Mutating an antibody Fv against LSm1

The target was the U6 snRNA-associated Sm-like protein LSm1: MNYMPGTASLIEDIDKKHLVLLRDGRTLIGFLRSIDQFANLVLHQTVERIHVGKKYGDIPRGIFVVRGENVVLLGEIVSENC

The starting binder was this antibody Fv: VH: QVQLQESGPGLVKPSETLSLTCTVSGGLVLSIDYAWGWIRQPPGKGLEWIGSIFINNVTNYNPSLKSRVTISVDTSKNQFSLKMNSMTAADTAVYYCAREELKEEDGGYLSGDGTFDYWGQGTLVTVSS VL: QSALTQPPSVSGAPGQRVAISCTGSSANINDDNYVHWYQQLPRTAPKLLIYGNSKRPSGVPDRFSGSQSGTSASLVITGLQPEDEADYFCQSNDLSEDTAVFGTGTKVTVL

Predicted structure:
């Protein structure tokens, strides 16, 4: 299997805080520890963000392993506001 | 069905490095569904989690031990290992390897609020001069 | 780091009820995580007894039950039997620090 250039770019995001949108509509916020060639993710100190209108609450989830097939969007967070 | 077996020396001199290996049979160590942990129990005392290793070599360690612990995986041998530096008499304990079943959440993702569902038989490690 | 606190020992006669407490800080036991319990028979490895606060794995008798409220959890054994004489440990996961934390352990003696 050939190395994919996109995975090299994502390796530079290791240990940075990320937002993950999952296929079922859930949102995770945590520190990205790894991405593999199948886009499986390991996040640390993860919360699940629950939105009710313009408000939200966070549920601590800890270390979180996400199968790549369930990831819709992965993005680095540079702001800590609501 | 899954079986874990610890191996390594039973006697370690002070200041030396402990090296233990856990051999997994009846399942694969390379699995997204599980983490692999080391837990120790000093004679007559309670259990202390040492650390766990997840897919892609992601590790979590007990903060009190973190500076001297390394956990690693060898997928070709279906094993995971513990190295602990600078051993002292206080490190004398039975060392267990265990499989950590990650908590399955709705949507097919897994959290670390899991359990240690299969354990090895344990191996006594004595630190003495 | 900090362990979950359990009484060192409890005892009961056959057929009686014993309860084992497990207390921790709000980081170690809260409404967002779970408490699990292990039975360790003499000279053996621990075995999962209760998970998810109150659920029993297949093969564990229903005389073992668990619960959690606030920063505390409890394991209850009803109909105490001689084979229940063992050490019992609670365990939780500090989800903010990504660590596993075991209790100090409770020896159950059957009189």
């Amino acid at each position: 299997m050939n190395y994919m250039p996109g995975t090299a770019s994502l390796i530079e995001d290791i240990d940075k805080k990320h937002l993950v949108l999952l296929r079922d509509g859930r949102t995770l916020i945590g520190f990205l520890r790894s991405i593999d060639q199948f886009a499986n993710l390991v996040l640390h100190q993860t919360v699940e963000r629950i939105h009710v209108g313009k408000k939200y609450g966070d549920i601590p989830r800890g270390i979180f392993v996400v199968r790549g097939e369930n990831v819709v969007l992965l993005g680095e967070i540079v702001s800590e506001n609501c | 069905q899954v079986q874990l077996q610890e191996s390594g020396p039973g006697l370690v001199k002070p200041s030396e490095t402990l090296s233990l290996t856990c051999t997994v049979s009846g399942g694969l160590v390379l699995s997204i569904d599980y983490a692999w942990g080391w837990i120790r129990q000093p004679p007559g005392k309670g259990l202390e989690w040492i650390g766990s290793i997840f897919i892609n070599n992601v590790t979590n360690y007990n903060p009190s031990l973190k500076s001297r612990v390394t956990i690693s995986v060898d997928t070709s041998k279906n094993q995971f290992s513990l190295k602990m530096n600078s051993m002292t008499a206080a490190d004398t304990a039975v060392y267990y390897c265990a499989r950590e079943e990650l908590k399955e959440e709705d949507g097919g993702y897994l959290s670390g609020d899991g359990t240690f569902d299969y354990w090895g038989q344990g191996t006594l490690v004595t630190v003495s001069s | 780091q900090s362990a979950l606190t359990q009484p060192p020992s409890v005892s009961g006669a056959p057929g009686q009820r014993v309860a084992i407490s497990c207390t921790g800080s709000s980081a170690n036991i809260n409404d967002d995580n779970y408490v699990h319990w292990y039975q360790q028979l003499p000279r053996t490895a621990p075995k999962l007894l209760i998970y998810g606060n109150s659920k029993r794995p297949s093969g564990v008798p229903d005389r073992f039950s668990g619960s959690q409220s606030g920063t505390s959890a409890s394991l209850v054994i009803t109909g105490l039997q001689p084979e229940d004489e063992a050490d019992y440990f609670c365990q939780s996961n500090d989800l903010s620090e990504d660590t596993a934390v075991f209790g100090t352990g409770t020896k159950v003696t059957v009189l």

The site lay mostly on the target's strands. CDR-H3 made backbone hydrogen bonds with target I63 and V65, CDR-H2 covered the patch around target S34, D36 and V42, CDR-H1 reached target R67, and the light chain sat near target P60. Binder residues are labelled heavy or light, and numbering is sequential along each chain. All structures and binding effects here were computed, not measured.

1. Swapping in heavy D33Y, heavy G112V and light S96Q left the Fv a weaker predicted binder. In CDR-H1, heavy 33 traded its salt bridge with target R67 for a hydrogen bond, and neighbouring heavy I32 came away from target N40 and V65. Heavy V112 added packing against target I63, and light Q96 a backbone hydrogen bond to target Q45. The losses may have outweighed these gains, and the start remained the working design.

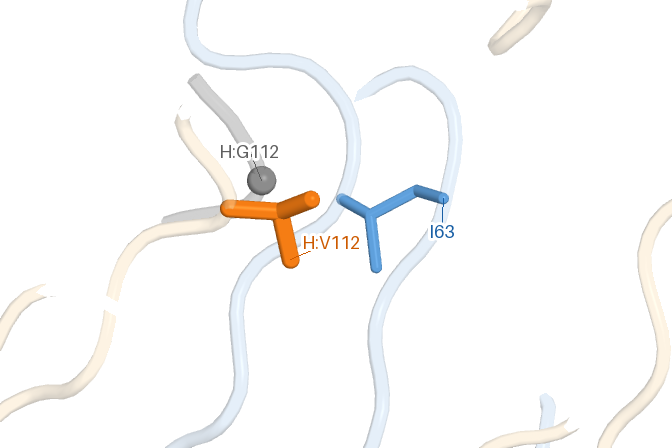
Heavy G112V is shown beside target I63, with the old side chain gray, the new one orange and target residues blue. Throughout, dashed lines are the polar contacts of just the one model drawn; the discussion ignores those that don't recur across predictions.

2. The predicted affinity of the variant with heavy Y109H and light L95I was about maintained. The smaller ring in CDR-H3 kept target L22 and F64, gave up target R26 and V66, and reached target N70. Light I95 still lay against target P60 and R61, though no longer G62. Neither mutation was kept.

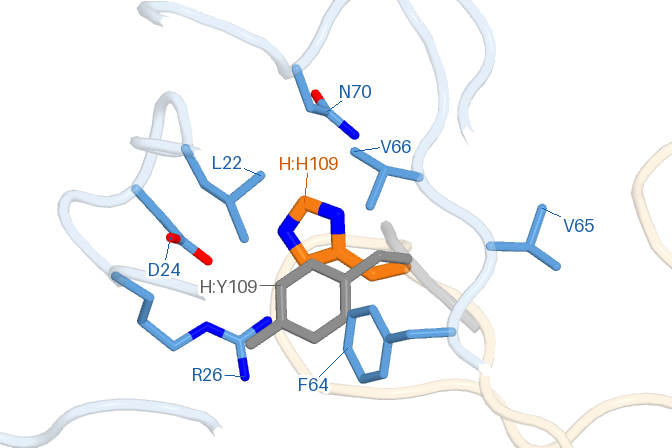
Heavy Y109H is shown among target L22, R26, F64, V66 and N70.

3. The light S96R variant bound more strongly than the working design in the prediction. In CDR-L3, serine had only grazed target Q45, whereas arginine rested against target P60. Its long side chain probably helped through reach, since no salt bridge appeared. This became the working design.

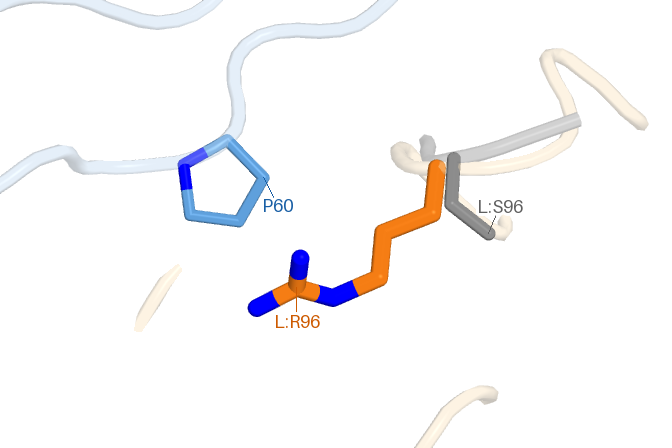
Light S96R is shown next to target P60.

4. Introducing heavy L110E, light D32E and light D98Y made the Fv a far weaker predicted binder. Heavy 110 lost its backbone pairing and packing with target V65, and light 32 left target I59 and P60. Light Y98 still touched target G62 but lacked the aspartate's hydrogen bonds to the backbone of target Q45 and I63. With several loops disturbed, no single mutation could be blamed, and all were dropped.

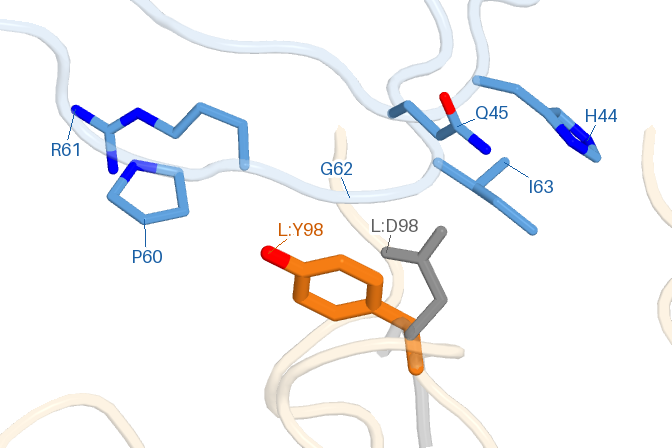
Light D98Y is shown with target Q45, G62 and I63.

5. With heavy G107Q and light D98W, predicted affinity decreased. Heavy Q107 gained packing against target D24, and light W98 lay against target H44, G62 and I63. However, the aspartate's hydrogen bonds again vanished, as did the backbone bond from light L95 to target G62 and the contact of light R96 with target P60. The bulky ring may have displaced CDR-L3, and the working design stood.

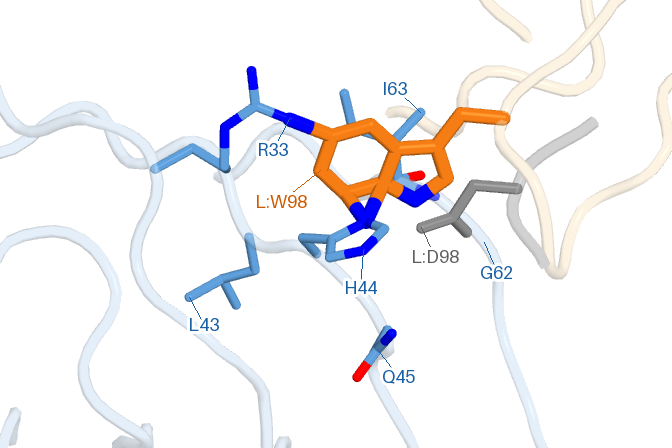
Light D98W is shown with target H44, Q45, G62 and I63.

6. The variant with heavy D106H, G108R and L110T was modelled to bind about as strongly as the working design. Heavy H106 hydrogen-bonded to target R26, and heavy R108 added packing against target N70. The shorter heavy T110 kept its backbone bond to target V65 but lost its packing there. Gains and losses may have cancelled, and nothing was carried forward.

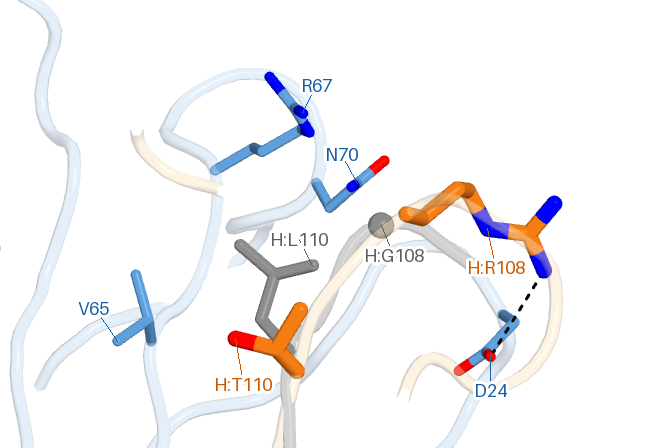
Heavy G108R and L110T are shown with target D24, V65, R67 and N70.

7. Swapping in heavy D33V, L102R and L110F gave a weaker predicted binder. Uncharged heavy V33 could not keep the salt bridge to target R67, although heavy F110 now leaned on that arginine. Heavy R102 bonded to the backbone of target I63, and heavy E105 gained a salt bridge to target R26. Leaving target R67 without its polar partner may have cost more than these contacts repaid. The variant was set aside.

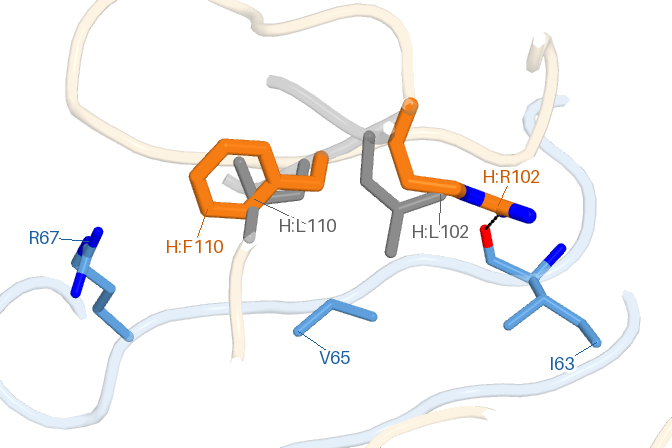
Heavy L110F and L102R are shown with target I63, V65 and R67.

8. Predicted affinity for the variant with heavy N56F, Y109F and G112R fell sharply. Previously, heavy N56 had hydrogen-bonded to target S34, heavy Y109 to target R26, and the heavy G112 backbone to target I63. The variant could not be placed reliably on the target, so there were no new contacts to explain the fall. The working design was unchanged.

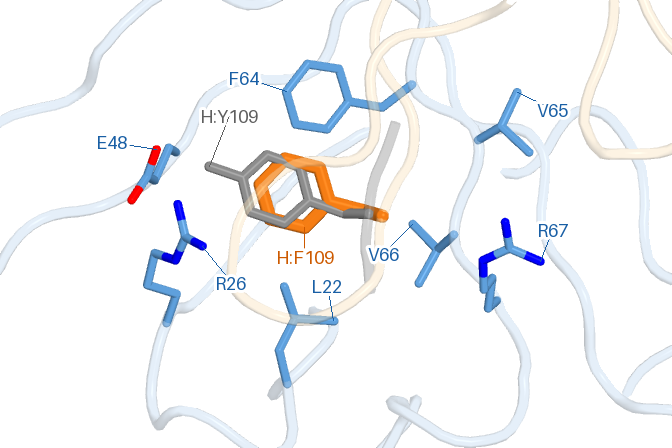
Heavy Y109F is shown with target L22, R26, F64 and V66.

9. The variant with heavy F54Y and I55R, both in CDR-H2, was computed to bind less strongly than the working design. Heavy Y54 lay against target I63, as phenylalanine had. Heavy R55 formed a salt bridge with target D36 but gave up isoleucine's packing against target V42. The charge pair apparently did not replace that hydrophobic contact, and the variant was dropped.

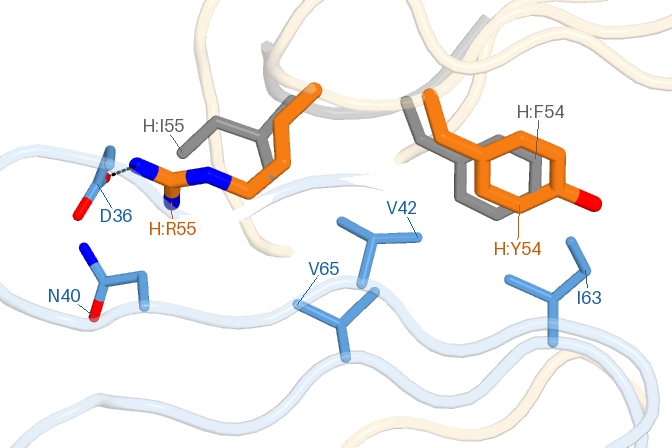
Heavy I55R and F54Y are shown with target D36, V42 and I63.

10. Pairing heavy F54Y with heavy I55Y made the Fv a stronger predicted binder. Heavy Y54 again met target I63, while heavy Y55 retained target V42, packed against target N40, and hydrogen-bonded to target D36 and N40. Only heavy 55 differed from the previous variant, so tyrosine outperformed arginine there, probably because its ring and hydroxyl served both the hydrophobic and polar sides of this patch. Both mutations entered the working design.

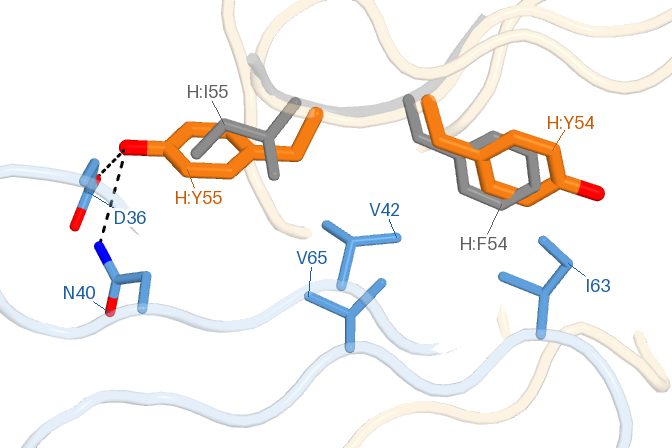
Heavy I55Y and F54Y are shown with target D36, N40, V42 and I63.

11. With heavy G107L and L110M, predicted affinity stayed about level. Heavy L107 added packing against target D24 and kept its backbone bond to target N70. Heavy M110 paired with the backbone of target V65 just as leucine had. These backbone contacts seemed to tolerate the new side chains, but neither mutation was adopted.

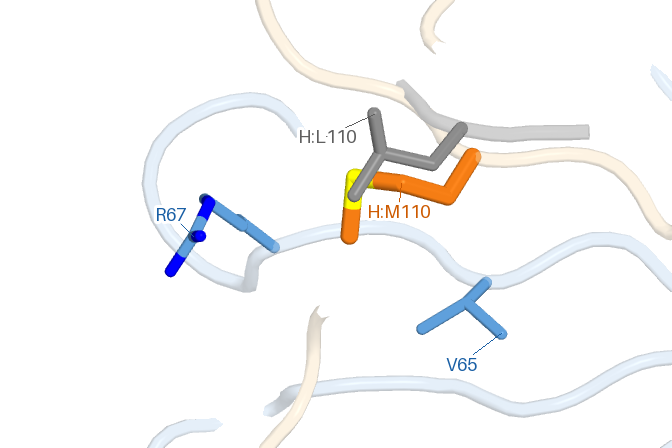
Heavy L110M is shown beside target V65 and R67.

12. The variant with heavy E105R, Y109G and L110Y was predicted to bind more strongly than the working design, and replaced it. Heavy R105 packed against target R61 and F64, despite the like charge of the former. Heavy G109 surrendered the tyrosine's broad packing, while heavy Y110 added a hydrogen bond to target R67, which lost its salt bridge with heavy D33. New backbone bonds joined heavy G107 to target D24 and heavy G108 to target R67. Glycine may have let the loop settle differently, though no mutation's contribution was isolated.

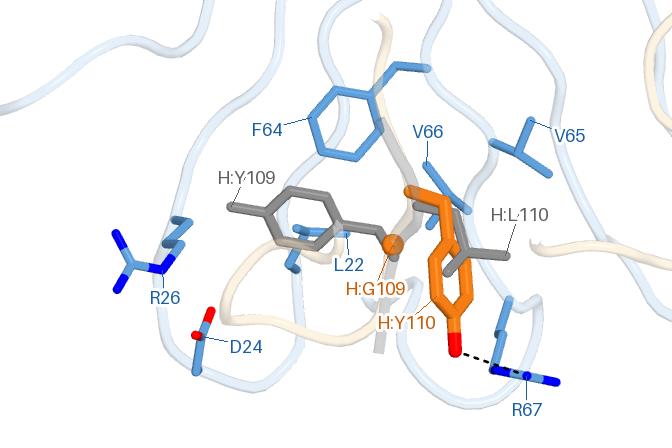
Heavy Y109G and L110Y are shown with target D24, R26, F64, V65 and R67.

13. Swapping in heavy G112S left the Fv about an equally good predicted binder. Serine kept the backbone pairing with target I63 and added packing and a side-chain hydrogen bond there, but lost the backbone bond to target R61. It looked like an even trade, and glycine stayed.

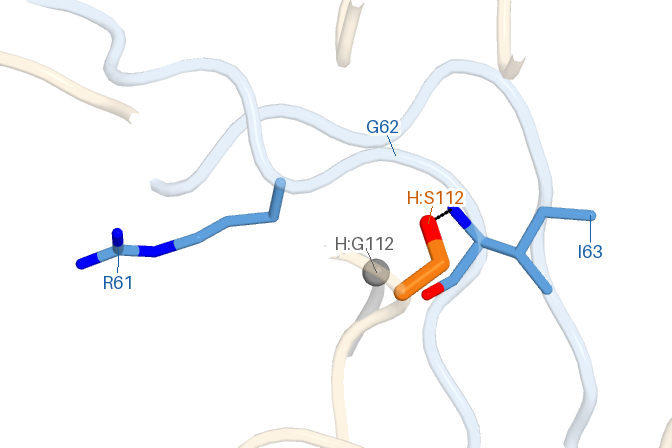
Heavy G112S is shown with target R61, G62 and I63.

14. The heavy Y54M variant's predicted affinity decreased. Methionine still touched target I63, so the direct contact did not explain the result. Elsewhere, heavy Y55 lost target V42, and heavy G108 and Y110 lost their bonds to target R67. The rigid aromatic ring may have helped position those residues, and it was retained.

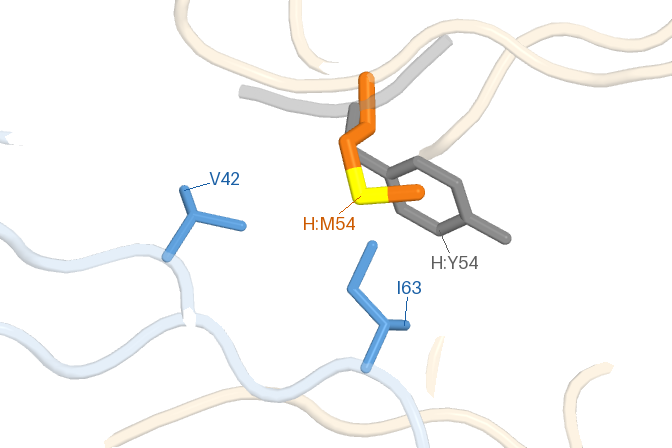
Heavy Y54M is shown beside target V42 and I63.

15. The variant with heavy S111Y and light R96T was modelled to bind less strongly than the working design. Heavy Y111 added packing against target R61, but light T96 only brushed target P60, where arginine had rested. Heavy G107 and G108 lost their backbone bonds to target D24, R67 and N70, although heavy D33 regained its salt bridge. Either a shifted CDR-H3 or the shorter light-chain residue could have been responsible, and neither mutation was kept.

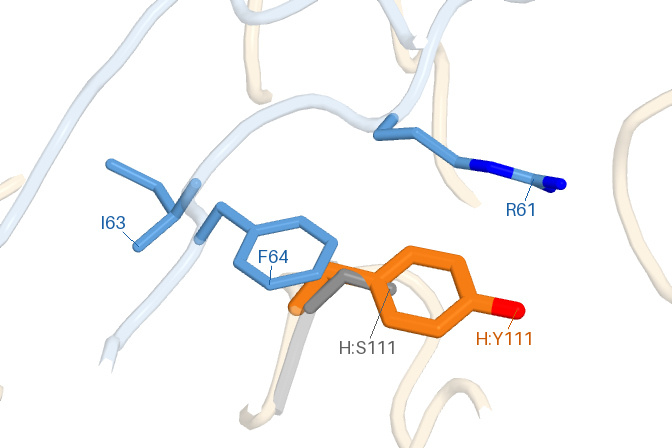
Heavy S111Y is shown with target R61, I63 and F64.

The best design overall was variant 12, predicted to bind far better than the start. It carried light S96R and heavy F54Y, I55Y, E105R, Y109G and L110Y.

Its sequence was: VH: QVQLQESGPGLVKPSETLSLTCTVSGGLVLSIDYAWGWIRQPPGKGLEWIGSIYYNNVTNYNPSLKSRVTISVDTSKNQFSLKMNSMTAADTAVYYCAREELKERDGGGYSGDGTFDYWGQGTLVTVSS VL: QSALTQPPSVSGAPGQRVAISCTGSSANINDDNYVHWYQQLPRTAPKLLIYGNSKRPSGVPDRFSGSQSGTSASLVITGLQPEDEADYFCQSNDLREDTAVFGTGTKVTVL

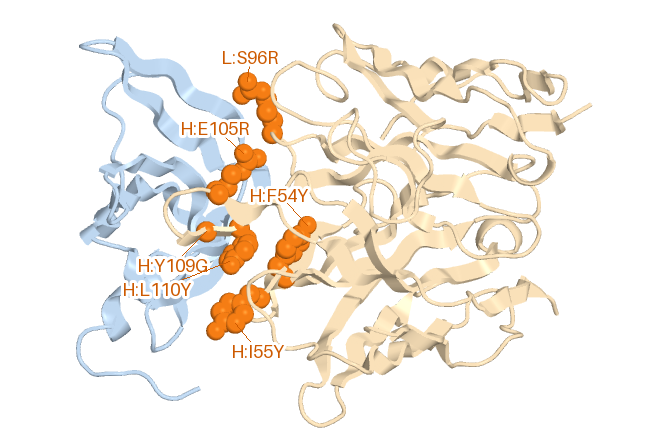
The whole final complex is shown with the target pale blue, the binder pale orange and the side chains that differ from the start as orange spheres.

So what did this target want from a binder? The predictions favored a CDR-H3 that laid its backbone along the target's, with heavy G108, Y110 and G112 pairing with target R67, V65, I63 and R61. Small residues at heavy 109, 111 and 112 accompanied that arrangement, along with arginine at heavy 105 and a tyrosine at heavy 110 that could bond to target R67. In CDR-H2, they favored an aromatic ring at heavy 54 against target I63, and tyrosine at heavy 55 to span target V42, D36 and N40. In CDR-L3, they favored a long arginine at light 96 against target P60, and aspartate at light 98 to accept hydrogen bonds from the target backbone.

The predictions argued against methionine at heavy 54 and arginine at heavy 55. Less firmly, because these mutations came in combinations, they also argued against aromatic bulk at light 98 or heavy 111, glutamate at heavy 110, anything larger than serine at heavy 112, and replacing heavy D33 while it held its salt bridge to target R67.